Substitutions in an antibody Fv designed against a Salinivibrio protein

The target is a maltose acetyltransferase domain-containing protein from Salinivibrio.

Target sequence (residues cited without a prefix): MTEFEKMQRGLPYCPADQELTLFRYAARRLCQQFNRLDPEDASSLNIVTTKLFAHIGDNVEIDAPFFCHYGMNIGIGSNVSVGPNCTILDGAHVSVGDNVSIGPTLGSIPRAIAYYR

Starting Fv (heavy chain H: and light chain L:, each numbered sequentially): VH: EVQLVESGGGLVQPGGSLRLSCAASGFTLSDLYMHWVRQAPGKGLEWVASISTEYDYTSYADSVKGRFTISADTSKNTAYLQMNSLRAEDTAVYYCARPSDDQIYVLWAIYLAYWGQGTLVTVSS VL: DIQMTQSPSSLSASVGDRVTITCRASQSIYEKSLAWYQQKPGKAPKLLIYSASTLQSGVPSRFSGSRSGTDFTLTISSLQPEDFATYYCQQSYRLLVLTFGQGTKVELK

Computed backbone of the complex, before any changes:
């Protein structure tokens, strides 16, 4: 069982694994692109967040800067607002439900900040 | 225009070696992202190997691991597949393929937008 | 390791028919990990659909893709003469690892 498979199943895993490290580098590049985009360029921002997250619903606004470890472990519902300086350390699955507002400077929470299902 | 051109196919005896090349043109990124996919006569598509020079990472199908080596020369915009210890079951058309530049940002979602026309490798006595 | 099983392995159809091809993943994968390809005899494969349901540029709108759980479906709403070909699904859920389904041949009835 690979470290990626362990992570996906919620088992203990080694974050220093090469496959996991490369996934984090790819997510960091997408976050860097997002954080450098013009905040008024909504279509480009949405393209990047669509590539970054496992799922993203409609009417989602995320204010830069934003950071996450993998992106692929994050699902975001619809009608979500995320203030600046949000960091999601998604070493496990993180779900942000519908109709959620996340305030600015919420940067150190290792799991989902708000959850509606 | 974007193009991928394979070369180096031919007839080789079991236990022999062959080196395939895939020359890419028309792409804007300096790093190479390349995949080899083969198709045995009358059979389906089988992934063989992948390389990303950006991440200095290679991967191989179990059927070729230890016998094949994928490599790249970014200065020539060319990827290579060194095939050693060839077997009859390696007989196939070998394609190189890759994503478009705007589809490379996600390493866990690979879409082969561009394909070469293939080069035939025949392994027989 | 994730395996992709296509069904049917072949089908016969007439021009104008609605054609449905299913690809089942051996475990749950993200929609973004799945693509569909068309291949005609003697030609390289052609990307039709990526991210399970997004049409590649230049692909006719009669092609569509969808997901239900671990089942992914390619649909041709009204089959055209140029659509007689073999179709493959492909997943890429792991880092730089690809797996193709075994293919589905669509033939003229």
């Amino acid at each position: 069982m690979t470290e990626f498979e362990k992570m996906q199943r919620g088992l203990p895993y080694c974050p220093a694994d090469q496959e996991l490290t490369l996934f984090r580098y790819a997510a960091r590049r997408l976050c860097q692109q997002f954080n450098r985009l013009d905040p008024e360029d909504a279509s480009s921002l949405n393209i990047v967040t669509t590539k970054l997250f496992a799922h993203i619903g409609d009417n989602v606004e995320i204010d830069a800067p934003f950071f996450c470890h993998y992106g692929m472990n994050i699902g975001i519902g619809s009608n979500v607002s995320v203030g600046p300086n949000c960091t999601i350390l998604d070493g496990a699955h993180v779900s942000v439900g519908d109709n959620v507002s996340i305030g600015p400077t919420l940067g150190s929470i290792p799991r989902a900040i708000a959850y509606y299902r | 225009e974007v193009q991928l051109v394979e070369s180096g196919g031919g007839l080789v005896q079991p236990g022999g070696s062959l080196r395939l090349s895939c020359a890419a043109s028309g792409f804007t990124l300096s790093d190479l992202y390349m995949h080899w996919v083969r198709q045995a006569p009358g059979k389906g598509l089988e992934w063989v190997a992948s390389i990303s020079t950006e991440y200095d990472y290679t991967s191989y199908a179990d059927s070729v691991k230890g016998r094949f080596t994928i490599s790249a020369d970014t200065s020539k915009n060319t990827a290579y597949l060194q095939m050693n210890s060839l077997r009859a079951e390696d007989t196939a058309v070998y394609y190189c393929a890759r994503p478009s530049d705007d589809q490379i940002y996600v390493l866990w979602a690979i879409y082969l937008a561009y394909w070469g026309q293939g080069t035939l490798v025949t392994v027989s006595s | 390791d994730i395996q992709m099983t296509q069904s049917p392995s072949s089908l016969s159809a007439s021009v104008g028919d609605r054609v449905t091809i299913t690809c089942r993943a051996s475990q749950s994968i993200y929609e973004k990990s799945l693509a569909w390809y068309q291949q005609k005899p003697g030609k390289a494969p052609k990307l039709l659909i990526y991210s399970a349901s997004t049409l590649q540029s230049g692909v006719p709108s009669r092609f569509s893709g969808s997901r239900s759980g671990t089942d992914f479906t390619l649909t041709i709403s009204s089959l055209q003469p140029e659509d007689f070909a073999t179709y493959y699904c492909q997943q890429s859920y792991r880092l730089l690892v690809l797996t193709f389904g075994q293919g589905t041949k669509v033939e003229l009835k």

All structures are computer models, and every effect on binding is predicted from them rather than measured.

Step 1 changes L:Tyr30 to Asn in CDR-L1, and predicted affinity rises. The tyrosine lies against Ala54 and Met72 and hydrogen-bonds to Gln8 and the Met72 backbone, whereas asparagine keeps only the Ala54 contact. Elsewhere, L:Lys32 gains a hydrogen bond to the Lys51 backbone, and H:Tyr55 and H:Tyr105 reach Arg29, so the smaller residue may let the Fv settle more favorably. This variant becomes the baseline, the best design so far, on which further substitutions are made.

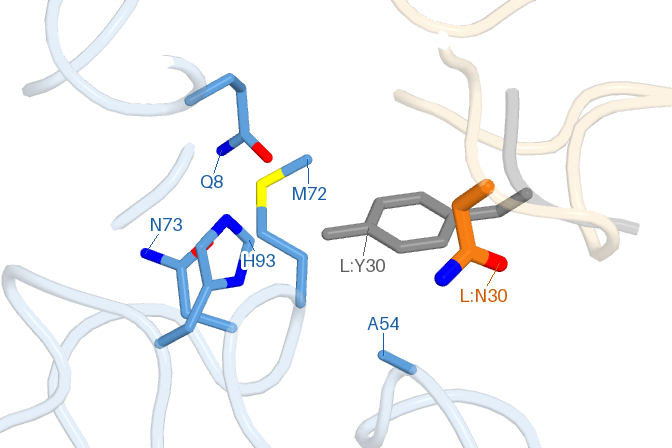
L:Tyr30 to Asn, with the old side chain in gray, the new one in orange, and target residues including Gln8, Ala54 and Met72 in blue. The close-ups each come from a single predicted structure, whose polar contacts are dashed; the text follows the consensus of the predictions, so the two can differ.

Step 2, L:Tyr93 to Leu in CDR-L3, leaves predicted binding essentially unchanged. Leucine still rests on Phe4 but gives up the packing and hydrogen bond with Gln8, which suggests that these are dispensable here. The baseline keeps tyrosine.

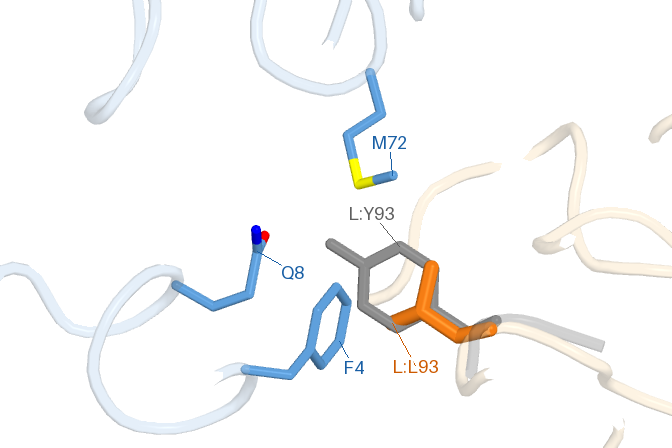
L:Tyr93 to Leu beside target Phe4, Gln8 and Met72.

In step 3, L:Glu31 to Asp in CDR-L1 is predicted to be harmless but of no benefit. Neither acidic side chain makes a lasting contact with the target, and the substitution is not adopted.

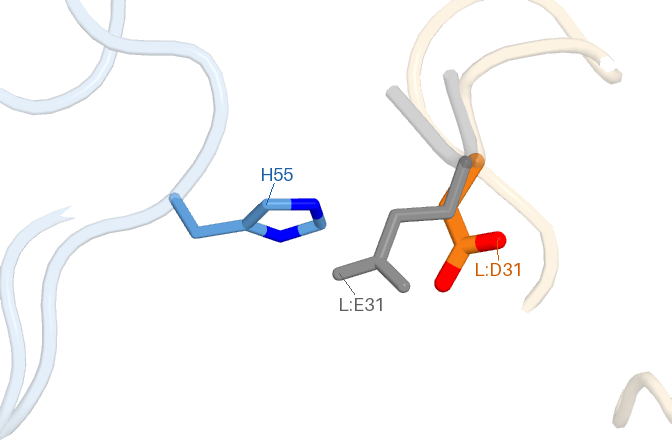
L:Glu31 to Asp, shown with target His55.

Step 4 takes H:Tyr55 to Lys in CDR-H2 and gives a poorer predicted binder. The aromatic ring covers Leu22, Tyr25, Ala26 and Arg29, while lysine packs only against Leu22 and brings its positive charge close to that of Arg29. Either repulsion or lost packing could be responsible, and tyrosine stays.

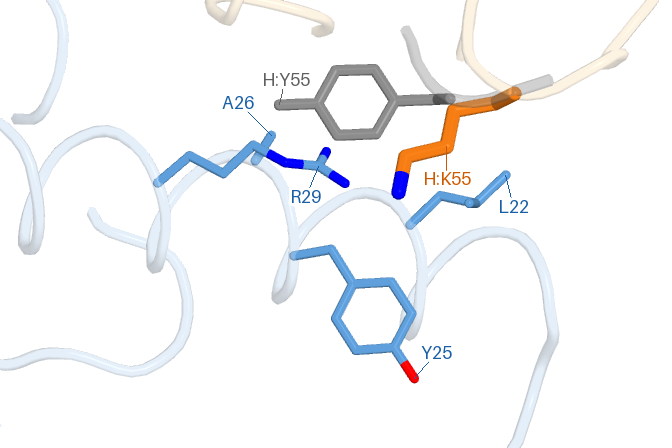
H:Tyr55 to Lys with target Leu22, Tyr25, Ala26 and Arg29.

With H:Tyr55 to Asn in step 5, predicted binding is about the same as for the baseline, which is retained. Asparagine also packs only against Leu22, but it is neutral. The comparison points to charge, more than lost packing, as the likely problem with lysine.

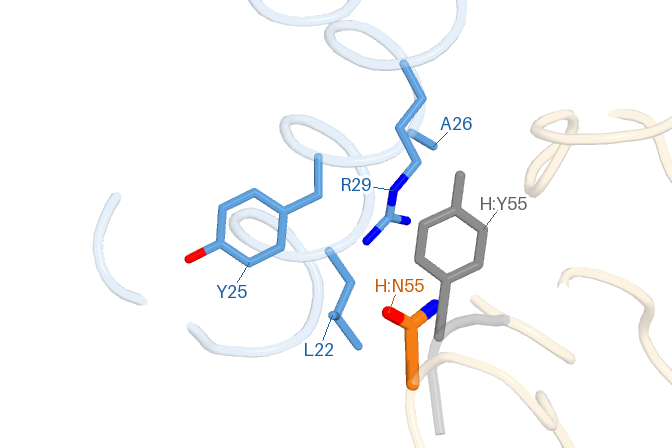
H:Tyr55 to Asn with target Leu22, Tyr25, Ala26 and Arg29.

Step 6 changes L:Val97 to Thr in CDR-L3, and predicted binding is improved. A hydroxyl replaces a methyl group with little change in shape. Neither residue steadily touches the target, so the contacts do not explain the gain. L:Thr97 joins the baseline.

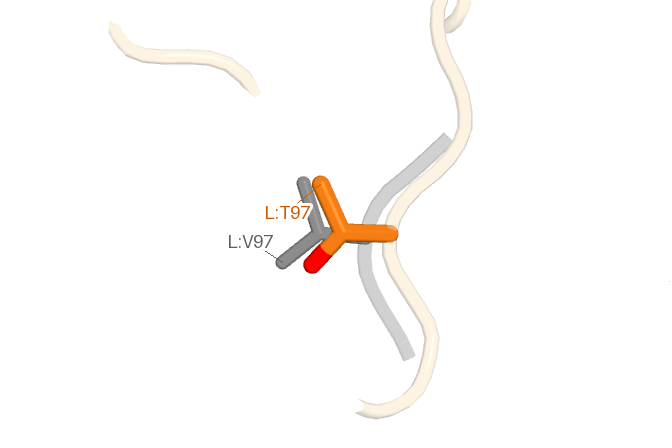
L:Val97 to Thr, with no target residue near enough to draw.

Step 7, H:Ser100 to Asp in CDR-H3, has little effect on predicted affinity. Neither residue engages the target, and although H:Tyr105 loses its packing against Arg29 and Leu30, there is no evident cost. Serine is kept.

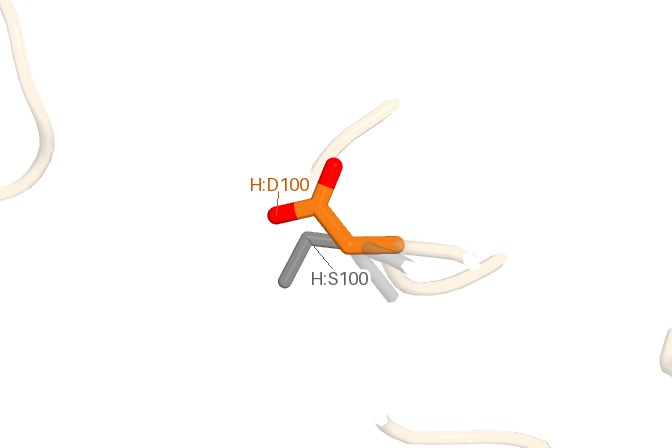
H:Ser100 to Asp, with no target residue in drawing range.

In step 8, H:Tyr55 to Phe is predicted to be helpful. Without its hydroxyl, the ring stays on Tyr25, Ala26 and Arg29 but leaves Leu22. Meanwhile L:Arg94 gains a hydrogen bond to Thr2, and H:Glu54 stops packing against Arg29 while keeping their salt bridge. The benefit may come from a small shift in overall fit. H:Phe55 is carried forward.

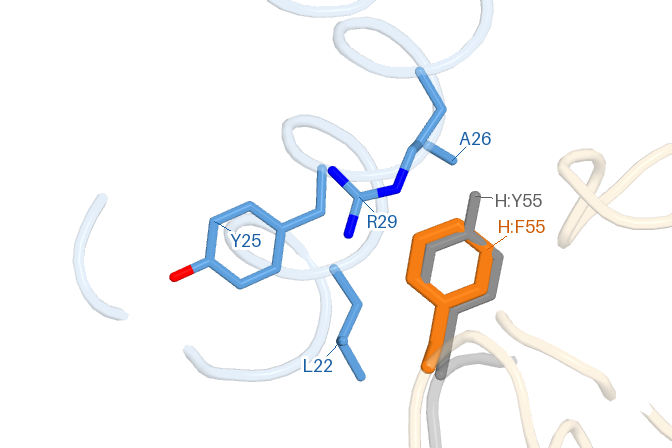
H:Tyr55 to Phe with target Leu22, Tyr25, Ala26 and Arg29.

Step 9 combines H:Val106 to Ile in CDR-H3 with L:Asn30 to Tyr, and the modelled interface deteriorates sharply. In the baseline, the valine lies against Lys51, and the asparagine touches Ala54 and hydrogen-bonds to its backbone. The variant cannot be placed reliably on the target, so its contacts are unknown. Both substitutions add bulk, which makes crowding possible, but neither can be blamed alone. Both are discarded.

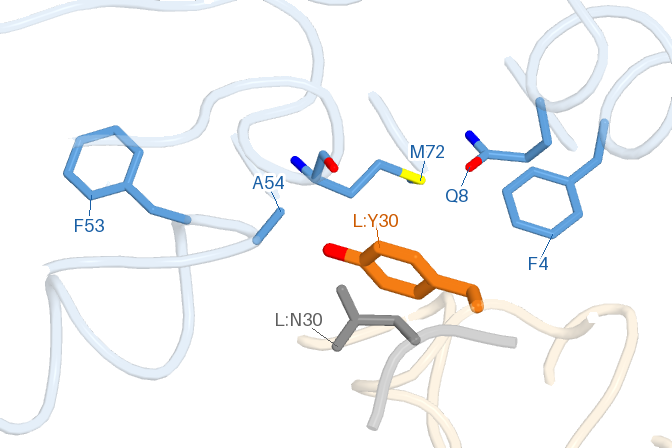
L:Asn30 to Tyr with target Phe4, Gln8, Phe53, Ala54 and Met72.

Step 10 converts H:Glu54 to Leu in CDR-H2, and predicted affinity falls. Leucine packs against Arg29 but cannot replace the salt bridge, and the hydrogen bond from L:Arg94 to Thr2 also disappears. Arg29 appears to prefer an opposite charge here to a nonpolar surface, and glutamate remains.

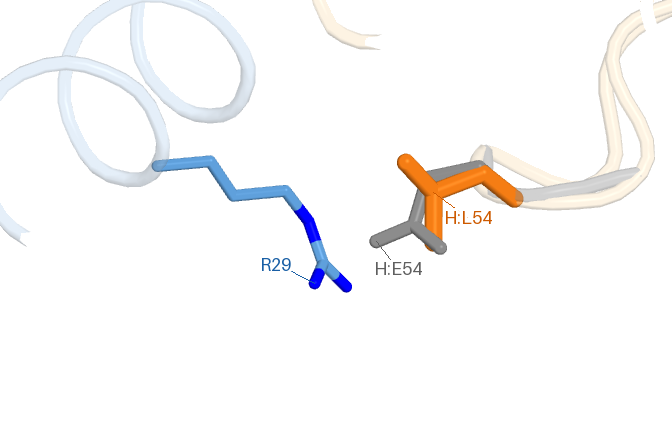
H:Glu54 to Leu next to target Arg29.

Step 11 pairs H:Tyr105 to Asp in CDR-H3 with L:Tyr93 to Trp, yielding a better predicted binder. H:Tyr105 lies on Arg29 and Leu30, whereas aspartate meets Lys51 and forms a salt bridge with it. Tryptophan keeps the Phe4 contact and trades the Gln8 hydrogen bond for packing against Gln8 and Met72. Elsewhere, H:Leu107 leaves Leu22 and L:Arg94 loses its hydrogen bond to Thr2. The new charge pair and the broader ring could each contribute, but their effects are not separated. Both enter the baseline.

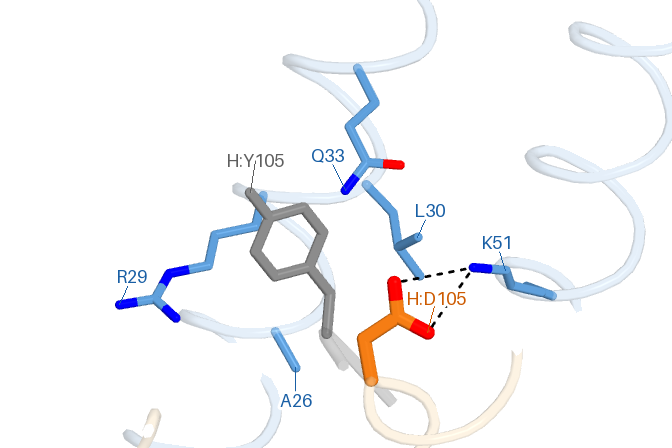
H:Tyr105 to Asp with target Ala26, Arg29, Leu30, Gln33 and Lys51.

In step 12, H:Leu107 to His in CDR-H3 is predicted to be harmful. Leucine sits against Ala26, which histidine only grazes. L:Asn30 also loses its packing against Ala54, and L:Lys32 its hydrogen bond to the Lys51 backbone. A polar, flat ring probably suits the alanine methyl group less well than leucine, which is retained.

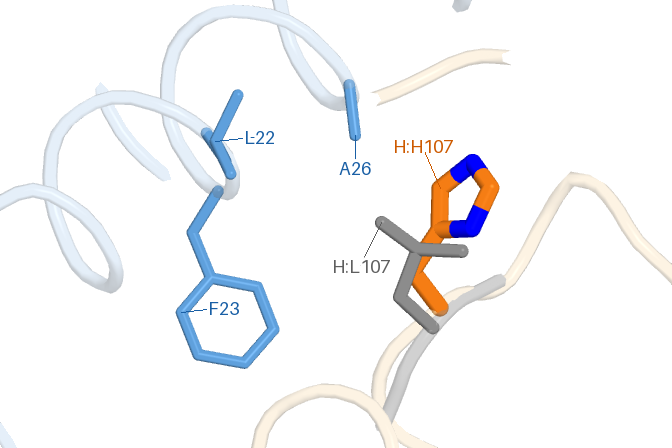
H:Leu107 to His near target Leu22, Phe23 and Ala26.

Step 13 introduces H:Asp105 to Tyr together with L:Asn30 to Ser, and predicted binding is greatly reduced. The Lys51 salt bridge is gone, and the returning tyrosine merely brushes Ala26 and Leu30. Serine preserves the asparagine's contacts with Ala54, and L:Glu31 gains a hydrogen bond to His55, but L:Lys32 loses its bond to Lys51 and L:Arg94 its contact with Thr2. The missing salt bridge is a plausible cause, although a cost from serine cannot be excluded. The baseline stands.

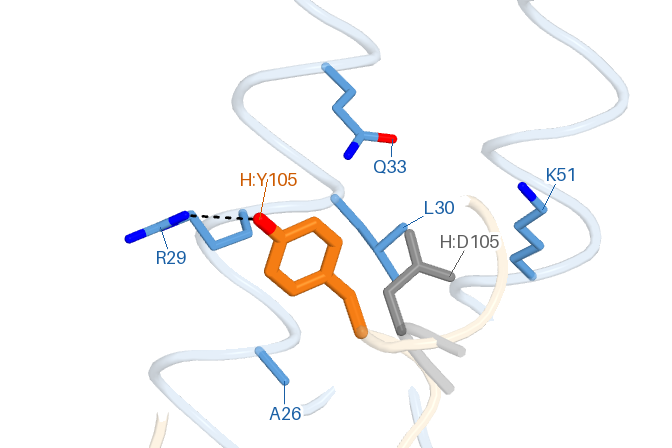
H:Asp105 to Tyr with target Ala26, Arg29, Leu30, Gln33 and Lys51.

Step 14, L:Asn30 to Asp with L:Glu31 to Asp, produces a much poorer predicted binder. L:Asp30 loses the hydrogen bond to the Ala54 backbone and scarcely reaches that residue, while L:Asp31 lacks even the glutamate's faint contacts with Ala54 and His55. A new contact between H:Leu107 and Phe23 does not compensate. Since L:Glu31 to Asp was neutral on an earlier baseline, suspicion falls on L:Asp30, whose charged side chain cannot donate a hydrogen bond as an amide can. Neither substitution is kept.

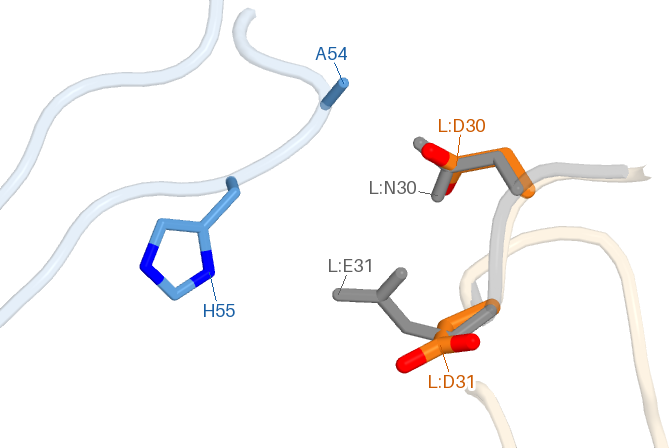
L:Asn30 to Asp and L:Glu31 to Asp beside target Ala54 and His55.

Step 15 joins H:Trp108 to Ile in CDR-H3 with L:Asn30 to Met, and predicted affinity falls steeply. Tryptophan spans Phe23 and Met72, while isoleucine touches Phe23 and Phe4. Methionine reaches Met72 but abandons Ala54 and its backbone hydrogen bond. L:Trp93 also loses Gln8 and L:Arg94 loses Phe4, though H:Leu107 regains Leu22. Removing the large ring, the amide or both may disturb this cluster, and the pair is rejected.

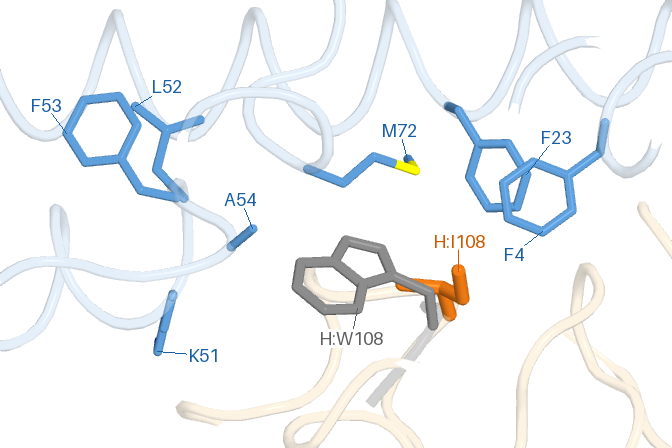
H:Trp108 to Ile among target residues including Phe4, Phe23 and Met72.

Step 16 returns H:Phe55 to Tyr, and predicted binding is about unchanged. Both rings contact Ala26 and Arg29, and tyrosine adds Leu22 packing and a hydrogen bond to Arg29 without clear benefit. The advantage of phenylalanine in step 8 thus seems to depend on the surrounding sequence. H:Phe55 stays.

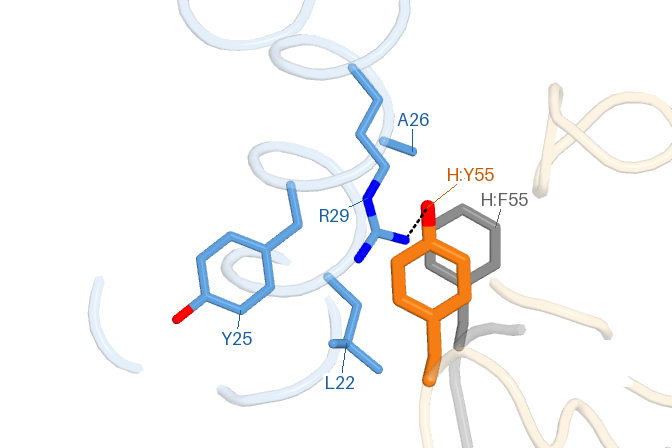
H:Phe55 to Tyr with target Leu22, Tyr25, Ala26 and Arg29.

The best design is the one from step 11, a far better predicted binder than the starting Fv, with a confidently modelled interface. It carries H:Tyr55 to Phe, H:Tyr105 to Asp, L:Tyr30 to Asn, L:Tyr93 to Trp and L:Val97 to Thr.

Final sequence: VH: EVQLVESGGGLVQPGGSLRLSCAASGFTLSDLYMHWVRQAPGKGLEWVASISTEFDYTSYADSVKGRFTISADTSKNTAYLQMNSLRAEDTAVYYCARPSDDQIDVLWAIYLAYWGQGTLVTVSS VL: DIQMTQSPSSLSASVGDRVTITCRASQSINEKSLAWYQQKPGKAPKLLIYSASTLQSGVPSRFSGSRSGTDFTLTISSLQPEDFATYYCQQSWRLLTLTFGQGTKVELK

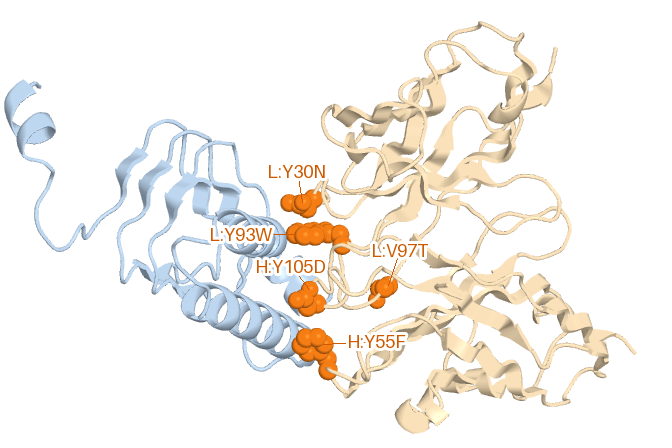
The final complex, with the target in pale blue, the binder in pale orange and the side chains that differ from the start as orange spheres.

The predictions favor a binder that meets this target's charges with opposite ones: H:Glu54 at Arg29, H:Asp105 at Lys51 and L:Arg94 at Glu19. They also favor nonpolar cover of its helical surface and Met72, with H:Phe55 (or tyrosine) and H:Leu107 on Ala26, H:Trp108 on Phe23 and Met72, and L:Trp93 on Phe4, Gln8 and Met72. The target backbone from Thr50 to Ala54 is served by hydrogen bonds from L:Lys32 and the small, neutral L:Asn30, and L:Thr97 is favored without steady contact. The evidence for H:Asp105, H:Trp108 and L:Trp93 comes from paired substitutions, while the roles of L:Lys32 and L:Arg94, and of H:Tyr57 and L:Leu95 around Leu22, rest on modelled contacts alone. The predictions argue against a positive charge at H:55 beside Arg29, loss of the acids that form salt bridges, a polar ring at H:107, and probably a bulky or acidic residue at L:30.